Nanobody variants against a putative bacterial aldolase

A phenylalanine ends the chain of the target, a putative bacterial 4-hydroxy-4-methyl-2-oxoglutarate aldolase, and several residues of the starting nanobody gather around it. The rest of the site is largely helical. All structures and binding changes described here are a computational model's predictions, not experimental observations.

Target sequence: MSPTADLARRFAALYTGALTDVLDRHGHLQQTLPAELTPLEPGTRLAGPAYPVLGRPHPSHDYDTSIRRILEMLGSVPPGHVAVYQCNDRTAAHFGELSATSLATRGCAGAVIDGGTRDAEYILRERFPVFSRYVTPQDCVPRWELLAHGDVTIVIGGVRVAPGDWIVGDRDGVVVVPGQRAEEFLIEAEAKVATENEIRDFVREGMPPLDAYERYGTF

Starting nanobody: EVQLVESGGGVVQPGGSLRLSCAASGFTIGFNAMYWYRQAAGIERELIASISTDGKTRYVDSVKGRFTISRDNSENTMYLQMNSLRAEDTGLYYCAADNIFRPGAELGYWGQGTLVTVSS

Here is the predicted structure of the unmutated complex.
């Protein structure tokens, strides 16, 4: 298993609250994406390094130029990565079935769209993980311009997403883990969750909750 | 009073070994996730290893296979066995403890650190 695949499996085994607790502890207080970014269906999870995508509304009518930039980006997302879109637009869909099929075929881990998604029924049949601000049938081409992708830092709801930052999403939302310290934060979060699992197992076996607090929390 | 006291640091040649100890008082180490951090000059502390309450150990890639974290609950002491030491392992080594019921707080306690110097 590649190092990236190992990290992705391990991040996916955590709940996002464990990661935010660890991030807070280390001074990373603004690492959760806006609550409106929700999974296309309950139970959707994703984990992988970020591939940022930046765009904006464009009044151009040049369909060919617009679609070519998008297609080039889709072909550039590395396997295991999560495509993360700062769309700067709340009116159209920036992600659809072709995007999902393309990224899934490349072995990408999912997409997070600070914008719109369409073709939701088809995407769900593909089982490709998508978090999106909204859904709409209206295509963004040619009224939206892809400005940059890959080697760019984007900002979603005040949260910076740099290339290679780790993107972890579950029912509670999407968390951005700084890429340079991701392994450290992962290890800390795993140890935290292991303690929680031990406490939960004892409580299921009948340990009173006050006894758990007295054993695990009174220092 | 909660205390963590590191010991066992020293000067060693590349390829050598050291064993660090972290003696805890004021709490029971077996009920807490425990960590080793290191700090090279001019760099922020970095986490290098953890041991969970269930005894599972985890390592960053830069030390995996060379370092082994362990604990002895009867002596309330955690250890770090460091083998195949490299110049880049030089730094202050700290142990730390986590209180699961106080999430988001600074890690509970830090020791004073024990210096490891790897030089020829």
């Amino acid at each position: 298993m590649s190092p990236t695949a190992d990290l992705a499996r391990r991040f996916a085994a955590l709940y996002t609250g464990a990661l935010t607790d660890v991030l807070d502890r280390h001074g990373h207080l603004q690492q959760t994406l806006p609550a409106e970014l929700t999974p296309l269906e309950p139970g959707t999870r994703l984990a992988g390094p970020a591939y940022p995508v930046l765009g904006r509304p464009h009044p151009s009518h040049d369909y060919d130029t617009s679609i070519r930039r998008i297609l080039e980006m889709l072909g550039s997302v590395p396997p295991g990565h999560v495509a993360v879109y700062q769309c700067n637009d709340r009116t159209a869909a920036h992600f659809g079935e072709l995007s999902a099929t393309s990224l899934a075929t490349r072995g990408c881990a999912g997409a997070v769209i600070d914008g719109g998604t369409r073709d939701a029924e088809y995407i769900l049949r593909e089982r490709f993980p998508v978090f999106s601000r909204y859904v709409t049938p209206q295509d963004c081409v040619p009224r939206w311009e892809l400005l940059a992708h890959g080697d760019v830092t984007i900002v979603i709801g005040g949260v910076r997403v740099a290339p290679g930052d780790w993107i972890v999403g579950d029912r509670d939302g999407v968390v951005v883990v700084p890429g340079q310290r991701a392994e450290e934060f992962l290890i800390e979060a795993e140890a935290k969750v292991a303690t929680e699992n031990e406490i939960r197992d004892f409580v299921r076996e009948g340990m009173p909750p006050l006894d758990a607090y007295e054993r695990y929390g009174t220092f | 009073e909660v205390q963590l006291v590191e010991s066992g640091g020293g000067v060693v040649q590349p390829g050598g070994s050291l064993r660090l100890s972290c003696a805890a008082s004021g709490f029971t180490i077996g009920f807490n996730a425990m960590y080793w951090y290191r700090q090279a000059a001019g760099i922020e502390r970095e986490l290098i290893a953890s041991i969970s309450t269930d005894g599972k150990t985890r390592y960053v890639d830069s030390v995996k296979g060379r370092f082994t974290i362990s604990r002895d609950n009867s002596e309330n002491t955690m250890y770090l066995q460091m083998n195949s030491l490299r110049a880049e392992d030089t730094g202050l080594y700290y142990c730390a403890a986590d209180n699961i019921f106080r999430p988001g707080a600074e890690l509970g306690y830090w020791g004073q650190g024990t210096l490891v110097t790897v030089s020829s």

Numbering runs sequentially along each chain, without an antibody scheme. Each round tests one binder mutation against the reference, the best design so far.

1. Q: How does D54→N in CDR2 fare? A: It brings a large predicted loss. Binder D54 hydrogen-bonds through its backbone to target E198, whereas the variant cannot be placed reliably. Asparagine has the same backbone, so that contact does not explain the loss.

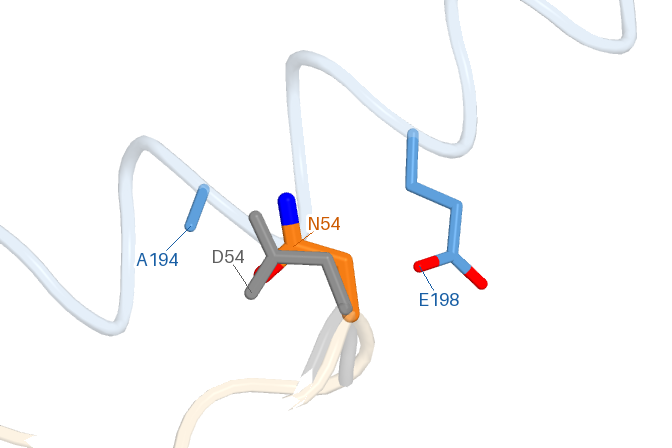
D54→N overlaid on the reference pose near target A194 and E198, with the old side chain gray, the new one orange and target residues blue. Throughout, dashed lines are the polar contacts of just the one model drawn; the text counts only contacts that most of the models share.

2. Q: What follows from Y109→W in CDR3? A: The variant underperforms in silico. The tyrosine rests against target F219, and with tryptophan the binding arrangement becomes uncertain. The larger ring may fit poorly beside this terminal residue.

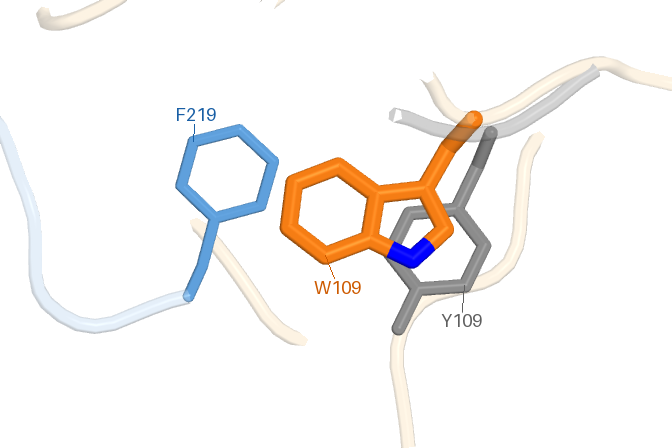
Y109→W overlaid on the reference pose beside target F219.

3. Q: What does S52→M do in CDR2? A: It is predicted to be severely damaging. The serine only grazes target A191 and A194, and the methionine variant has no dependable placement. There is probably too little room against this helix for a long side chain.

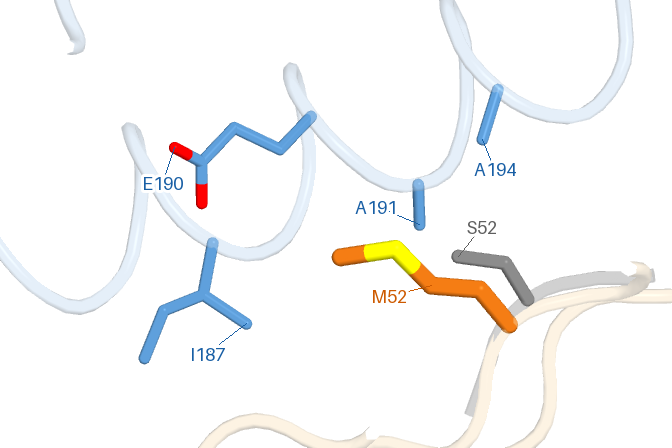
S52→M with target I187, E190, A191 and A194.

4. Q: How does R58→N in CDR2 compare? A: It gives a predicted loss. Asparagine still lies against target I187 but gives up arginine's salt bridge to E190, a plausible cause. Binder V60 also leaves I187, and binder R102 loses its hydrogen bond to target F219.

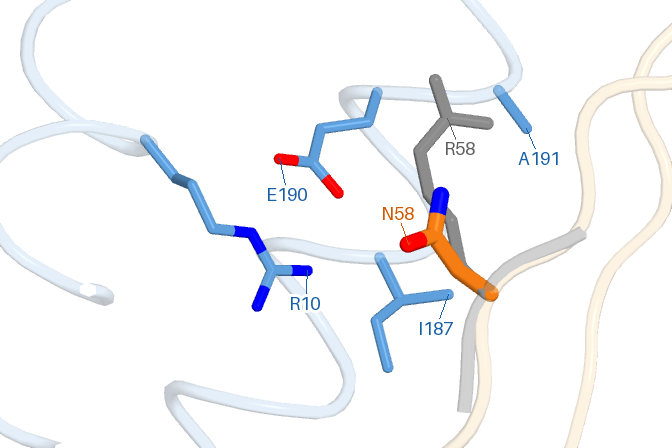
R58→N with target R10, I187, E190 and A191.

5. Q: What comes of N32→H in CDR1? A: The variant outperforms the start in silico and becomes the reference. Both side chains contact target F219. Histidine's flat aromatic ring may suit that phenylalanine better than a small amide does.

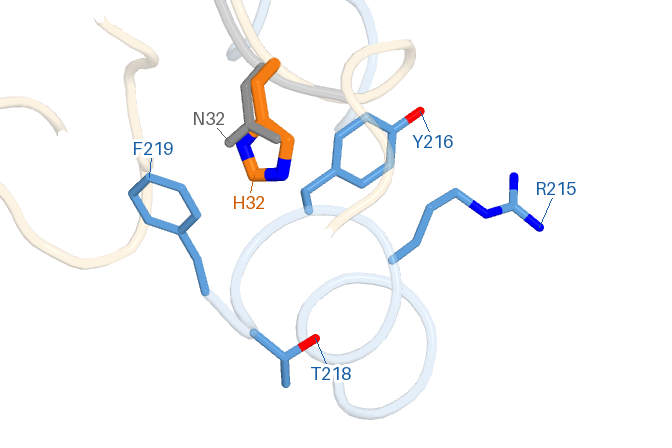
N32→H with target R215, Y216, T218 and F219.

6. Q: What is the effect of P103→Y in CDR3? A: The predicted loss is large. Proline sits lightly against target D21 and K192, while the tyrosine variant yields no trustworthy arrangement. Added bulk or the loss of proline's backbone constraint could disturb the loop.

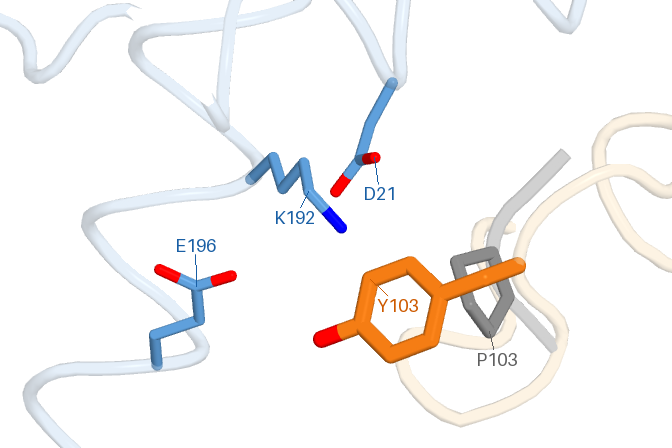
P103→Y with target D21, K192 and E196.

7. Q: How does I100→Y in CDR3 fare? A: It underperforms badly in silico. Isoleucine nestles among target K192, T195, E196 and I199, and with tyrosine the binder's position is unresolved. This space probably cannot accommodate a long, rigid aromatic group.

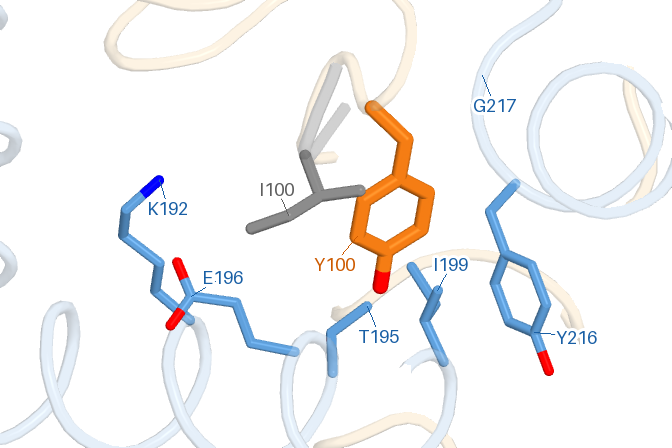
I100→Y overlaid on the reference pose among target K192, T195, E196 and I199.

8. Q: What follows from S52→A in CDR2? A: It is predicted to be advantageous, and A52 joins H32 in the reference. Where serine only brushes target A191 and A194, alanine settles against A191. Together with the methionine result, this suggests a preference for a side chain that is small as well as nonpolar.

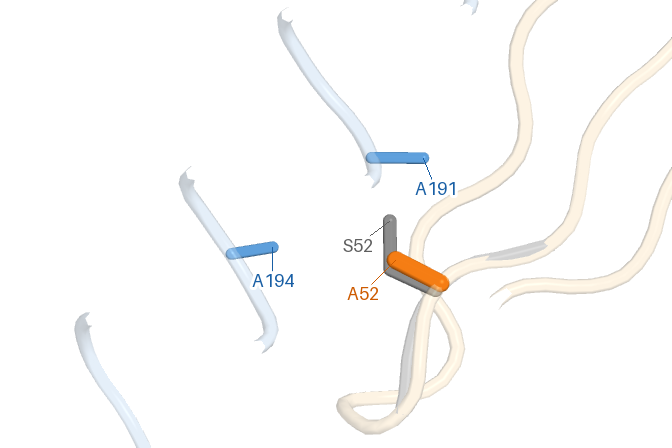
S52→A with target A191 and A194.

9. Q: What does A33→S do in CDR1? A: It produces a large predicted loss. Alanine's packing against target A191 gives way to hydrogen bonds with T195 and the A191 backbone. Meanwhile, binder H32 leaves target Y216, and binder Y35 loses its bond to the backbone of target E188. The new bonds may not repay the cost of burying a hydroxyl and unsettling its neighbors.

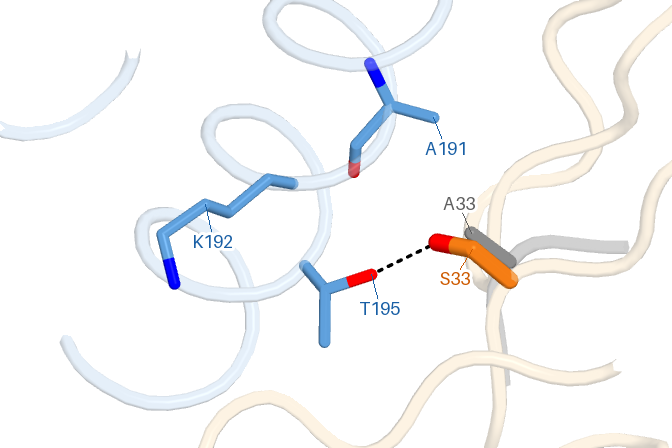
A33→S with target A191, K192 and T195.

10. Q: How does A97→V in CDR3 compare? A: It is predicted to be damaging. Alanine skims target F219, but valine makes no consistent target contact. Binder V2, F27 and H32 all lose F219, although H32 and F101 gain contacts nearby. The branched side chain may disrupt the cluster around the terminal ring.

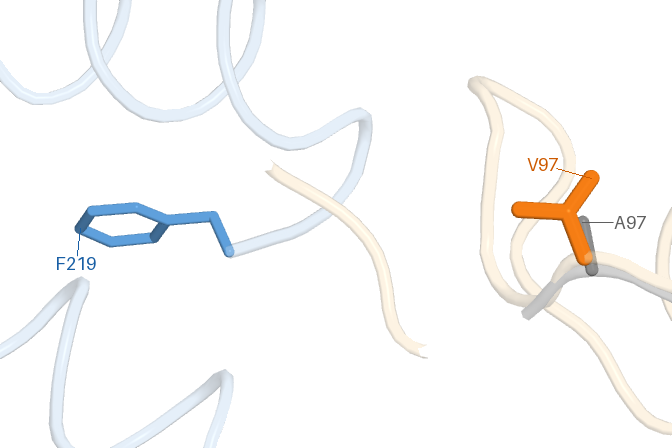
A97→V beside target F219.

11. Q: What comes of I100→V in CDR3? A: The result is a predicted gain, and V100 is carried forward with H32 and A52. Valine keeps isoleucine's packing against target T195 and E196 but drops K192. Being one carbon smaller may ease a tight fit, consistent with the tyrosine result.

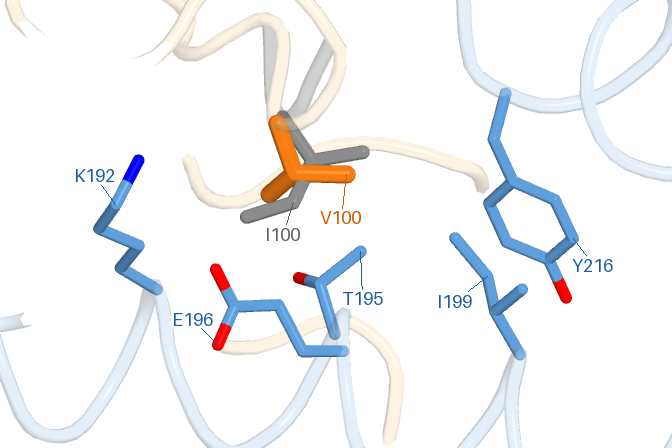
I100→V with target K192, T195, E196, I199 and Y216.

12. Q: What is the effect of V100→R in CDR3? A: The variant greatly underperforms in silico. Arginine abandons valine's place against target T195 and E196 and only grazes Y213 and G217. Binder F101 now meets target D21 and R25, while binder F27 and H32 lose F219. A long, charged side chain apparently forces the interface to rearrange.

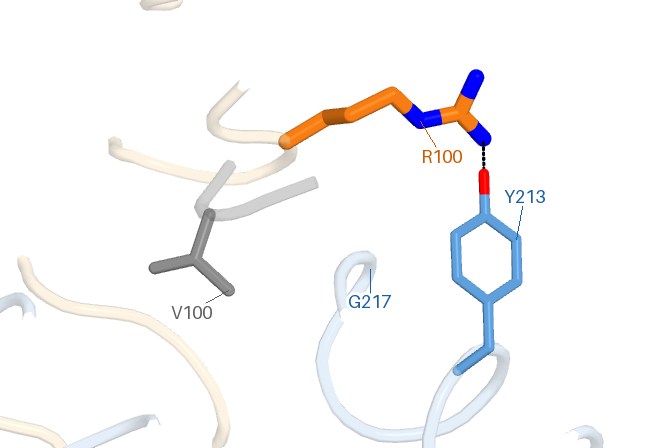
V100→R near target Y213 and G217, with the old binder overlaid on the new pose.

13. Q: How does N99→L in CDR3 fare? A: A predicted loss follows. Asparagine lies against target G217 and F219 and hydrogen-bonds to both backbones, whereas leucine makes only glancing contact with Y216 and G217. Leucine is similar in size but has no amide, so the missing bonds are a likely cause.

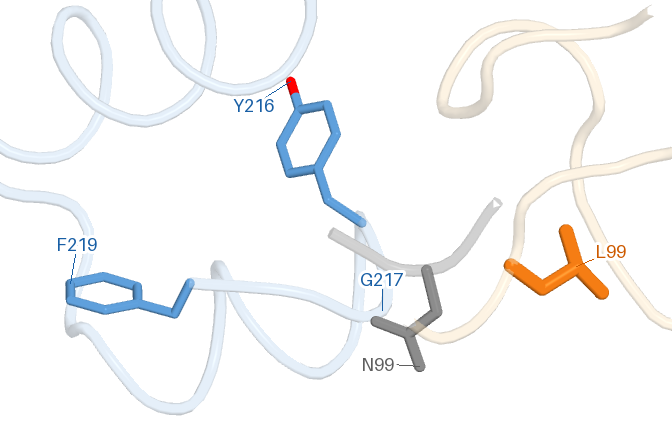
N99→L with target Y216, G217 and F219.

14. Q: What follows from R58→L in CDR2? A: It is predicted to be strongly damaging. Leucine contacts target I187 and E190 and removes arginine's positive charge from beside target R10. However, the E190 salt bridge disappears, and binder A52 loses target A191. As with asparagine, losing the bridge probably matters, seemingly more than any relief from repulsion.

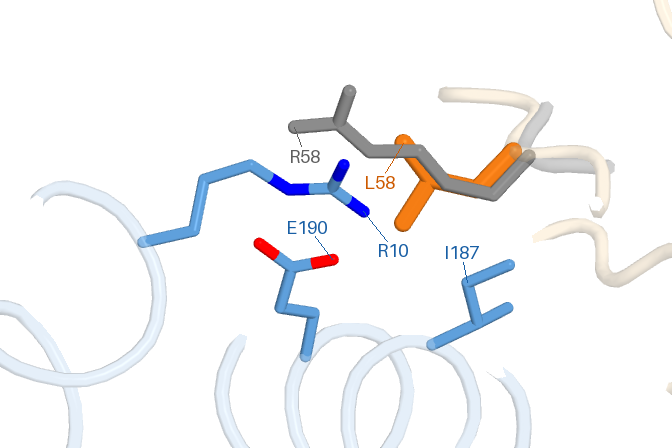
R58→L with target R10, I187 and E190.

15. Q: What does L107→D do in CDR3? A: It causes a steep predicted loss. Leucine leans on target R25, and the aspartate variant cannot be positioned with confidence. Opposite charges look attractive, but R25 already pairs with binder D98 and may need nonpolar cover from this position.

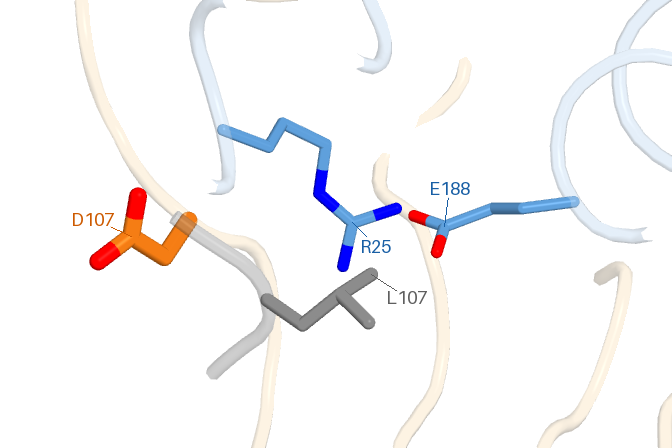
L107→D with target R25 and E188.

16. Q: How does A97→L in CDR3 compare? A: It underperforms in silico by a wide margin. Both alanine and leucine rest against target F219 here, so the contacts alone do not explain the result. Taken with valine, it suggests little room for extra bulk.

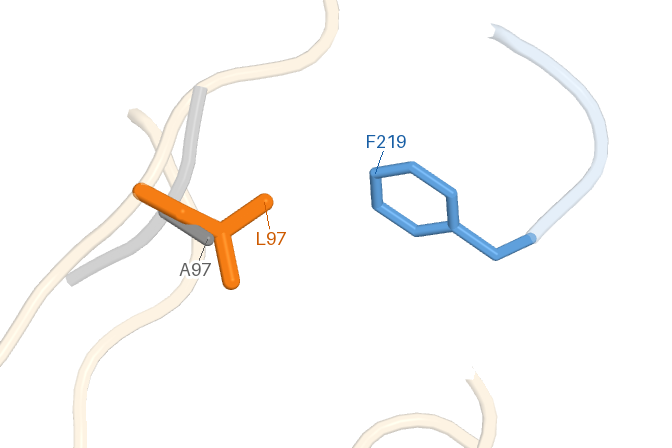
A97→L beside target F219.

The best design in the series combines N32→H, S52→A and I100→V. It far outperforms the start in silico, and its interface is modelled with confidence.

Final nanobody: EVQLVESGGGVVQPGGSLRLSCAASGFTIGFHAMYWYRQAAGIERELIASIATDGKTRYVDSVKGRFTISRDNSENTMYLQMNSLRAEDTGLYYCAADNVFRPGAELGYWGQGTLVTVSS

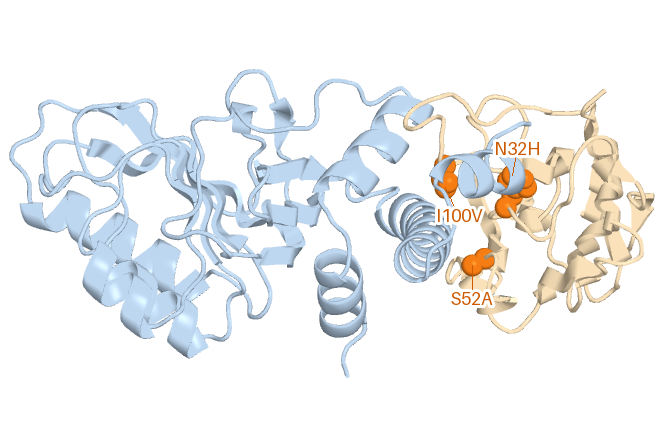
The whole final complex, with the target pale blue, the binder pale orange and the changed side chains H32, A52 and V100 as orange spheres.

What does this target want from a binder? Around target F219, the predictions favor close packing by binder V2, F27, H32 and a small A97, with the amide of N99 bonding to the target backbone. Binder F31 and F101 add aromatic contacts around target Y216, though neither is varied here.

Along the helix bearing target A191 and T195, the predictions favor compact nonpolar binder residues: alanine at 33 and 52, and valine at 100. They also favor binder R58 paired with target E190, and binder L107 against target R25, beside the salt bridge from binder D98. Binder D54, P103 and Y109 are each preferred to the one alternative tried.

The changes to avoid, on these predictions, are extra bulk at binder positions 52, 97 and 100, polar groups at 33 and 107, and removal of the charge at 58 or the amide at 99. At this site, a snug fit appears to count for more than a larger side chain or an added hydrogen bond.